Client: How does the starting nanobody sit on its target, an RNA 2',3'-cyclic phosphodiesterase from Eubacteriales?

Target: MRLFISINFNEEICNKIYDAICEIKKISNKGNFSRKENLHVTLAFLGEINPEDVDKIKACMDRVKGENFDMHIQGLGRFKRTGFDIYWIGIEQSHAMNKLHALLNNELNDNGFPVELREFKPHLTLGRQVICHYQEAKKIIEDLGLIIQPVNKFSLMLSERKNGKLTYTELYTKNI

Starting nanobody: EVQLVESGGGLVQAGGSLRLSCVASGIIFSNDIMAWYRQPPGNERDWVATILGGRTAYADSVKGRFTVSRDNAKNTLYLQMNSLEPEDTATYYCWDVTRFIWGQGTLVTVSS

This is the structural model for those sequences.
């Protein structure tokens, strides 16, 4: 099972972000843009996990004691990858978010799951393999302004293709 | 009380080397996620390196020049910095990611 742990958005915020994705799509030559229902911020990528280990992951999540916080979302960025870009909106670093990420990764590591050691750079992916006029896309995201998502929970997600369509299914949710 | 104390900073010419140390007191950090950060003058803190057990990761700007290590018997984290450049001038901080504890920092100045 391909698994990850994420913070998800409420419907209103998903709608606003997706409208901006649609505007960027209109001015893009190419791109594999995120669907509205797939919008998220990744806390941990687990990769391929044996189904028998899912309960162990849920137990790790239950032991995480974080604080509720507001997630501040603004600013277009990109990661350049071998001739194509990943477009994203930035997430403002905060003590509460960094603590949640660190506590989660400590629990996962202590239970034999791999953890990413590179710096945590929280972001919301808009699209992959994007070919677009970056400054115009940047203006679209600037016009969107600051978005604030209250965070009081995080979820274990199953990533699978159903009929060729990338689908994320929530397997478990931990309230903070 | 848990404390992290950095040392080994100073003035060095470009191309030179320094070894920074971070000594922990009040805890044993052998299983903790430990990191080095640096703050250039007038800038934000930047991630430098992370160590967990035998695994390490480095920022692209220091990869191949810096090496993070630890000596669990001495409860000490190290950053070996080689081929130093003026852009490496910063206050270097030890960070226990697991316990959320920052050290006070040690200044490194690299002159051209």
């Amino acid at each position: 099972m391909r698994l990850f742990i994420s913070i998800n958005f409420n419907e209103e915020i998903c709608n606003k972000i997706y409208d901006a994705i649609c505007e960027i799509k209109k001015i893009s030559n190419k791109g594999n843009f995120s669907r509205k229902e797939n919008l998220h911020v990744t806390l941990a990528f687990l990769g391929e996990i044996n189904p028998e280990d899912v309960d162990k992951i849920k137990a790790c999540m239950d032991r995480v004691k974080g604080e509720n916080f507001d997630m501040h979302i603004q600013g277009l960025g990109r990661f350049k990858r071998t001739g194509f870009d990943i477009y994203w909106i930035g997430i403002e670093q905060s003590h509460a978010m960094n603590k949640l990420h660190a506590l989660l990764n400590n629990e996962l590591n202590d239970n034999g799951f791999p953890v990413e050691l590179r710096e945590f750079k929280p972001h919301l992916t808009l699209g992959r393999q994007v070919i677009c006029h970056y400054q115009e896309a940047k203006k679209i995201i600037e016009d969107l302004g600051l978005i604030i998502q209250p965070v009081n929970k995080f979820s274990l997600m199953l990533s699978e293709r159903k009929n060729g369509k990338l689908t994320y299914t929530e397997l478990y949710t931990k309230n903070i | 009380e848990v404390q992290l104390v950095e040392s080994g900073g100073g003035l060095v010419q470009a191309g030179g080397s320094l070894r920074l140390s971070c000594v922990a007191s009040g805890i044993i950090f052998s299983n903790d996620i430990m990191a080095w950060y640096r703050q250039p003058p007038g800038n934000e803190r930047d991630w430098v390196a992370t160590i967990l057990g035998g695994r390490t990761a480095y920022a692209d700007s220091v990869k191949g020049r810096f090496t993070v290590s630890r000596d669990n018997a001495k409860n000490t984290l190290y950053l070996q910095m080689n081929s130093l450049e003026p852009e490496d001038t910063a206050t270097y901080y030890c960070w226990d990611v697991t316990r959320f504890i920052w050290g006070q920092g040690t200044l490194v100045t690299v002159s051209s």

Consultant: Every structure and binding effect here is computed, not measured. With residues numbered sequentially along each chain, the nanobody's CDR2 gathers around target Leu117, on a loop. Its framework Trp47 lies against target Arg118 and Glu119, and its Asp60 forms a salt bridge with Arg118. CDR3 meets a helix at target Lys99 and Asn106. Each variant is compared with the template, the best design so far.

Client: What does Gly53→Lys do in CDR2?

Consultant: Predicted binding is essentially unchanged. Glycine has no lasting contact, while lysine forms a salt bridge with target Asp110. The new bridge brings no evident benefit, and the template keeps glycine.

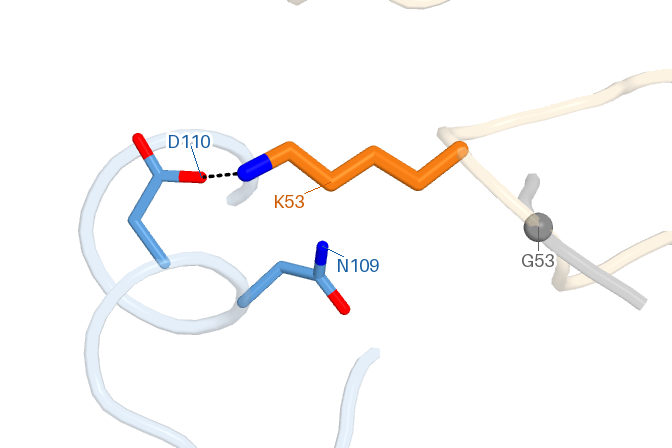
Gly53→Lys near target Asn109 and Asp110, with the old side chain gray, the new one orange and target residues blue. Dashes in these pictures mark polar contacts in a single prediction; the text follows the consensus of the predictions, so the two can differ.

Client: And Leu52→Ile, next door?

Consultant: That gives a predicted loss, so leucine stays. It rests against target Asn109 and Leu117, whereas the isoleucine variant cannot be placed reliably. Isoleucine is equally large but branches nearer the backbone, so shape may matter here.

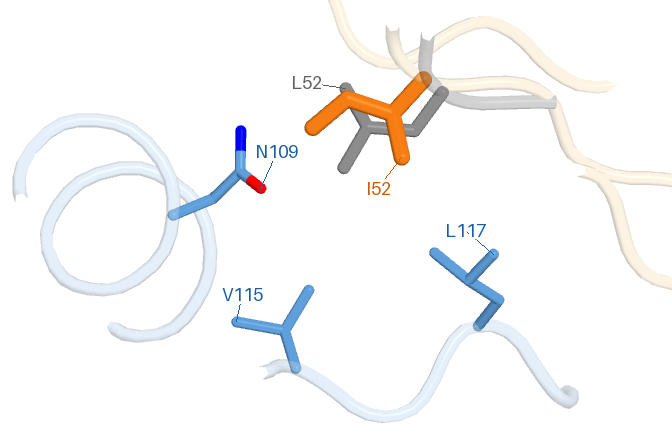
Leu52→Ile with target Asn109, Val115 and Leu117.

Client: What about Leu52→Arg/Thr56→Gln?

Consultant: Predicted binding is much weaker, and both are dropped. The template's Thr56 only grazes target Leu117, and the variant has no dependable binding position. A long, charged side chain may suit leucine's hydrophobic contact poorly, but the two effects cannot be separated.

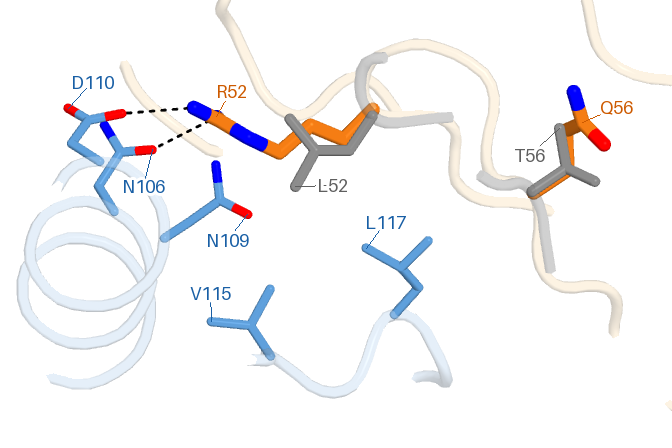
Leu52→Arg/Thr56→Gln with target Asn106, Asn109, Asp110, Val115 and Leu117.

Client: How does Thr56→Ser/Tyr58→Asn fare?

Consultant: The prediction is about level, and the template stands. Serine brushes target Leu117 as threonine does. Nanobody residue 58 hydrogen-bonds to target Arg118 through its own backbone, which asparagine also supplies.

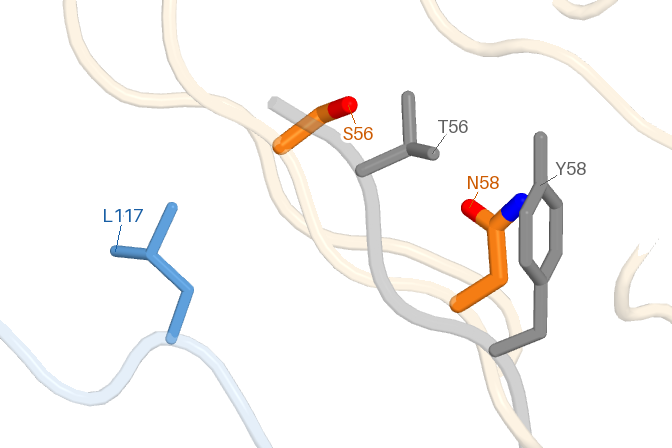
Thr56→Ser/Tyr58→Asn beside target Leu117.

Client: What follows from Thr50→Phe in CDR2?

Consultant: A large predicted loss, so threonine remains. It nestles against target Leu117 and hydrogen-bonds to that residue's backbone. Phenylalanine lacks the hydroxyl and probably crowds the loop, though the variant's placement is too uncertain to show this.

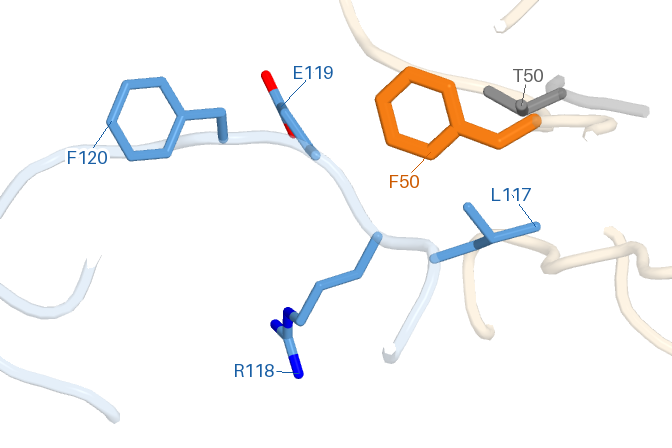
Thr50→Phe with target Leu117, Arg118, Glu119 and Phe120.

Client: And Leu52→Phe?

Consultant: Binding is predicted to be weaker, and leucine is retained. No trustworthy arrangement emerges to replace its contacts with target Asn109 and Leu117. Both side chains are hydrophobic, so that property alone seems insufficient.

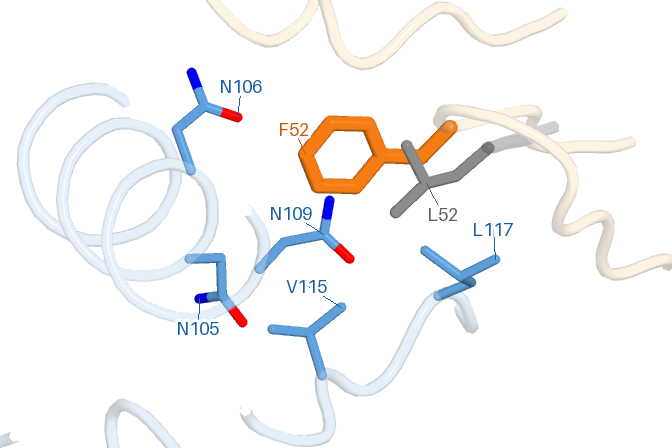
Leu52→Phe with target Asn105, Asn106, Asn109, Val115 and Leu117.

Client: In CDR3, what comes of Phe100→Tyr?

Consultant: There is no appreciable predicted change, and it is not adopted. Phenylalanine leans on target Lys99, while tyrosine lies against target His95 and Asn98, apparently an even trade.

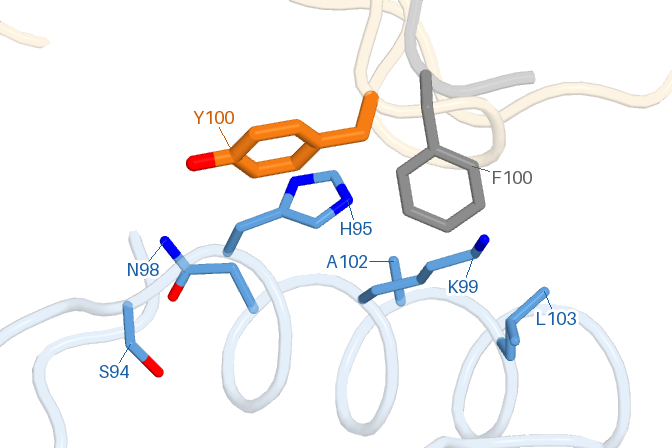
Phe100→Tyr with target His95, Asn98 and Lys99.

Client: What happens with Thr50→Met/Thr98→Ser?

Consultant: The pair brings a predicted loss and is set aside. Serine keeps threonine's hydrogen bond to target Asn106 but not its packing. Methionine touches target Leu117 and Arg118 but gives up the bond to Leu117's backbone. The nanobody shifts, and its Trp47 and Ala57 lose contact with Arg118. Either substitution could contribute.

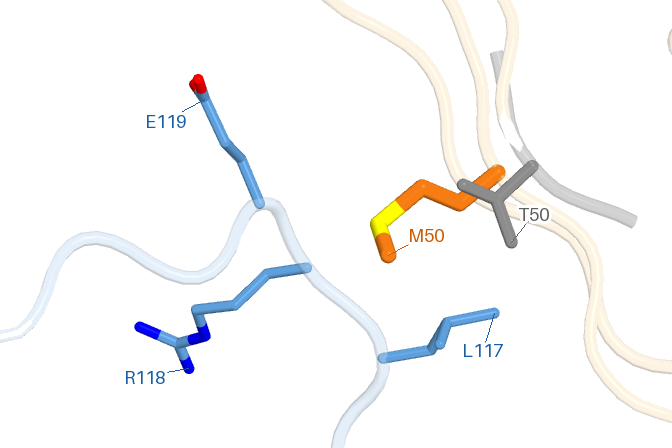
Thr50→Met with target Leu117, Arg118 and Glu119.

Client: And Thr98→Lys/Phe100→Leu?

Consultant: Predicted binding is much stronger, and this becomes the template. Lysine gives up threonine's hydrogen bond to target Asn106, yet still lies against it and reaches the acidic Asp110 for a salt bridge. Leucine keeps the contact with target Lys99 and adds the hydrophobic Leu103. Both plausibly help, but this variant cannot divide the credit.

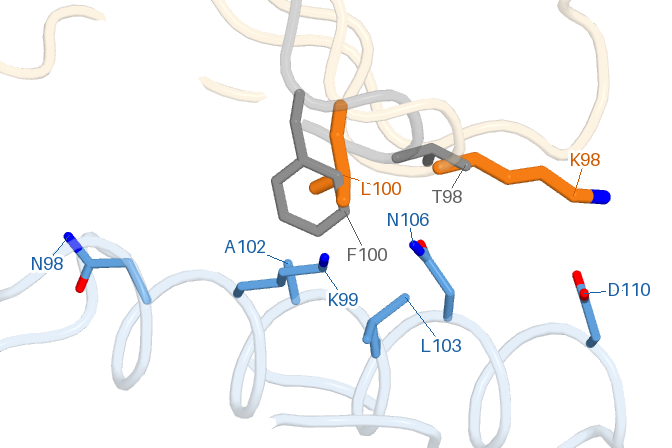
Thr98→Lys/Phe100→Leu with target Lys99, Leu103, Asn106 and Asp110.

Client: What does Arg55→Ser do in CDR2?

Consultant: It makes predicted binding weaker, so arginine stays. Arginine hydrogen-bonds to the backbone of target Val115 and lies along Leu117. Serine loses the bond and scarcely reaches Leu117, probably because it is too short.

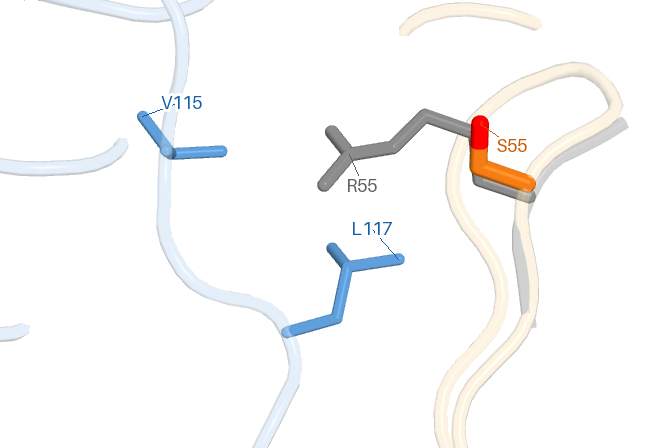
Arg55→Ser with target Val115 and Leu117.

Client: How about Leu52→Tyr/Tyr58→His?

Consultant: The predicted loss is large, and neither is kept. In this template, Tyr58 only skims target Arg118, while Leu52 still meets Asn109 and Leu117. The variant has no reliable placement. Earlier results make position 52 the likelier cause, although histidine is not examined alone.

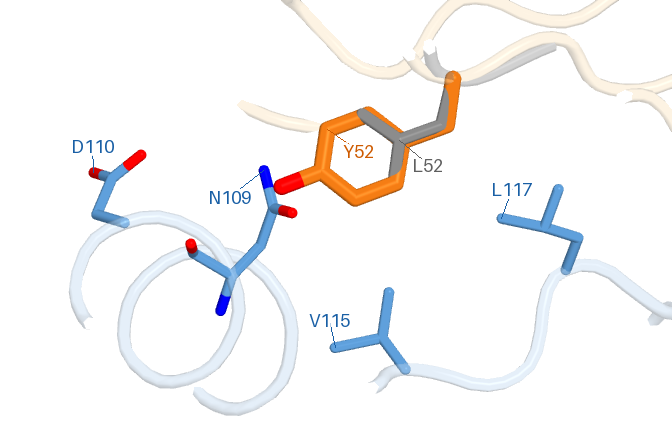
Leu52→Tyr, with the variant laid onto the template's pose, near target Asn109, Asp110, Val115 and Leu117.

Client: And Thr50→Tyr?

Consultant: Predicted binding is far weaker, leaving the template as it is. The variant cannot be positioned with confidence. Tyrosine has a hydroxyl, but on a bulky ring, presumably misplaced for threonine's bond to the backbone of target Leu117.

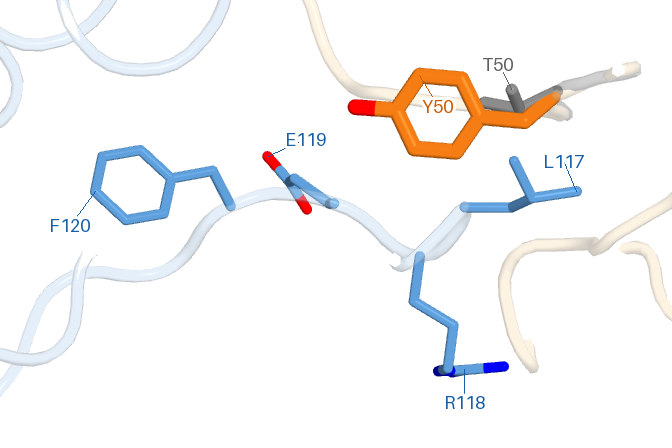
Thr50→Tyr, with the variant laid onto the template's pose, near target Leu117, Arg118, Glu119 and Phe120.

Client: What is the effect of Lys98→Ala?

Consultant: A large predicted loss, so lysine is kept. Alanine loses the contacts with target Asp110 and Asn106, and only grazes Lys99 and Ala102. The nanobody moves: its Ala57 leaves target Arg118, and its Val97 loses a backbone hydrogen bond to Asn106. New hydrogen bonds, from nanobody Asp32 to target Asn106 and nanobody Tyr37 to target Glu119, do not compensate. Lysine appears to anchor the arrangement.

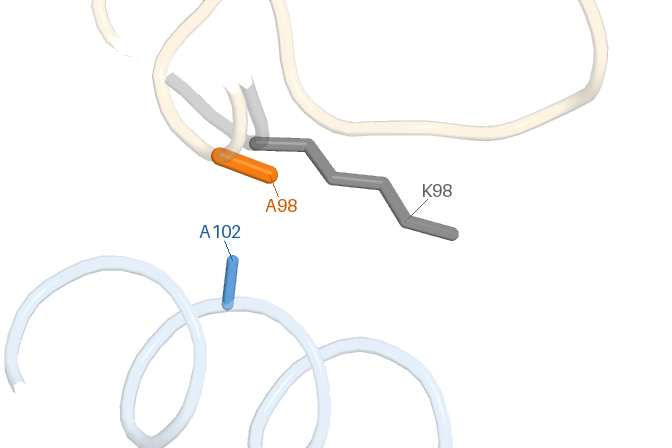
Lys98→Ala near target Ala102, with the template laid onto the new pose.

Client: And Lys98→Arg?

Consultant: This yields a predicted gain and becomes the template. Arginine keeps the salt bridge with target Asp110 but no longer packs against Asn106. Its broad charged end may pair better with the carboxylate, though the contacts alone do not explain the gain.

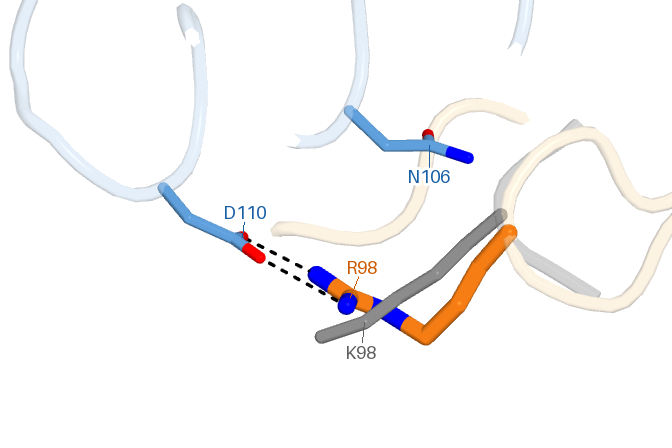
Lys98→Arg with target Asn106 and Asp110.

Client: What about Val97→Gln, also in CDR3?

Consultant: Predicted binding is stronger, and glutamine is carried forward. Like valine, it rests on target Ala102 and hydrogen-bonds through its backbone to Asn106. Its amide adds hydrogen bonds to Asn106 and to Ala102's backbone, which likely explains the gain.

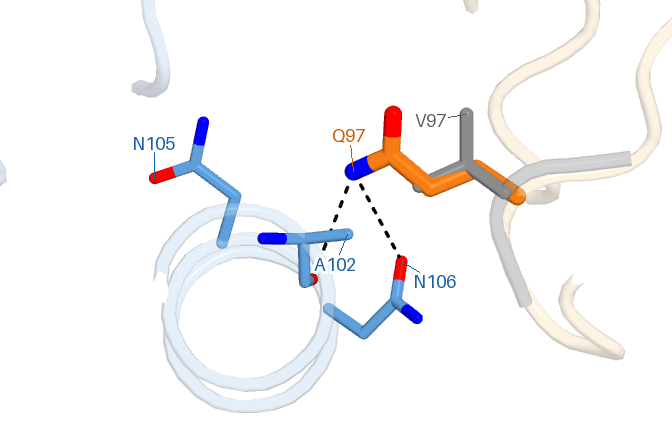
Val97→Gln with target Ala102, Asn105 and Asn106.

Client: Which design is best overall?

Consultant: The one carrying Val97→Gln/Thr98→Arg/Phe100→Leu. Its interface is confidently modelled, and its predicted binding is much stronger than the starting design's.

Final nanobody: EVQLVESGGGLVQAGGSLRLSCVASGIIFSNDIMAWYRQPPGNERDWVATILGGRTAYADSVKGRFTVSRDNAKNTLYLQMNSLEPEDTATYYCWDQRRLIWGQGTLVTVSS

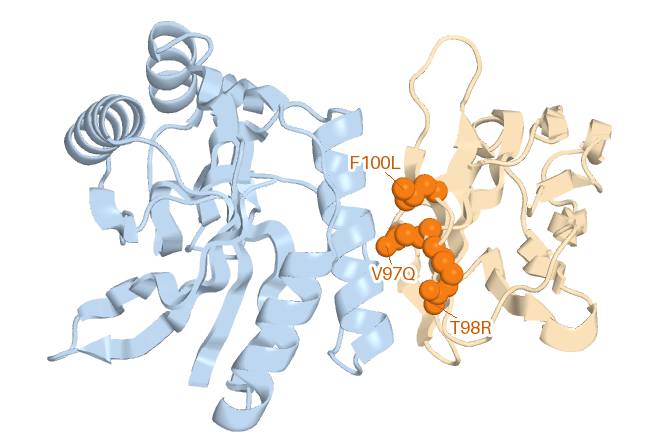
The final complex, with the target pale blue, the nanobody pale orange and side chains that differ from the start as orange spheres.

Client: What does this target want from a binder?

Consultant: Along the target's helix, the predictions favor a long, positive side chain at nanobody position 98, preferably arginine, facing Asp110. They favor glutamine at 97 for hydrogen bonds to Ala102 and Asn106. Leucine at 100 sits on target Lys99, though its separate contribution is unknown.

Around target Leu117, they favor the nanobody's original side chains: small, hydroxyl-bearing Thr50, aliphatic Leu52, and Arg55, which reaches the backbone of target Val115. Nanobody Trp47, Ala57 and Asp60 meet target Arg118 but are never varied, while positions 53, 56 and 58 show some tolerance.

The predictions argue against aromatic rings at 50 or 52, isoleucine at 52, and shortening 55 to serine or 98 to alanine. Nor does every salt bridge pay: lysine at 53 also reaches target Asp110, with no predicted gain.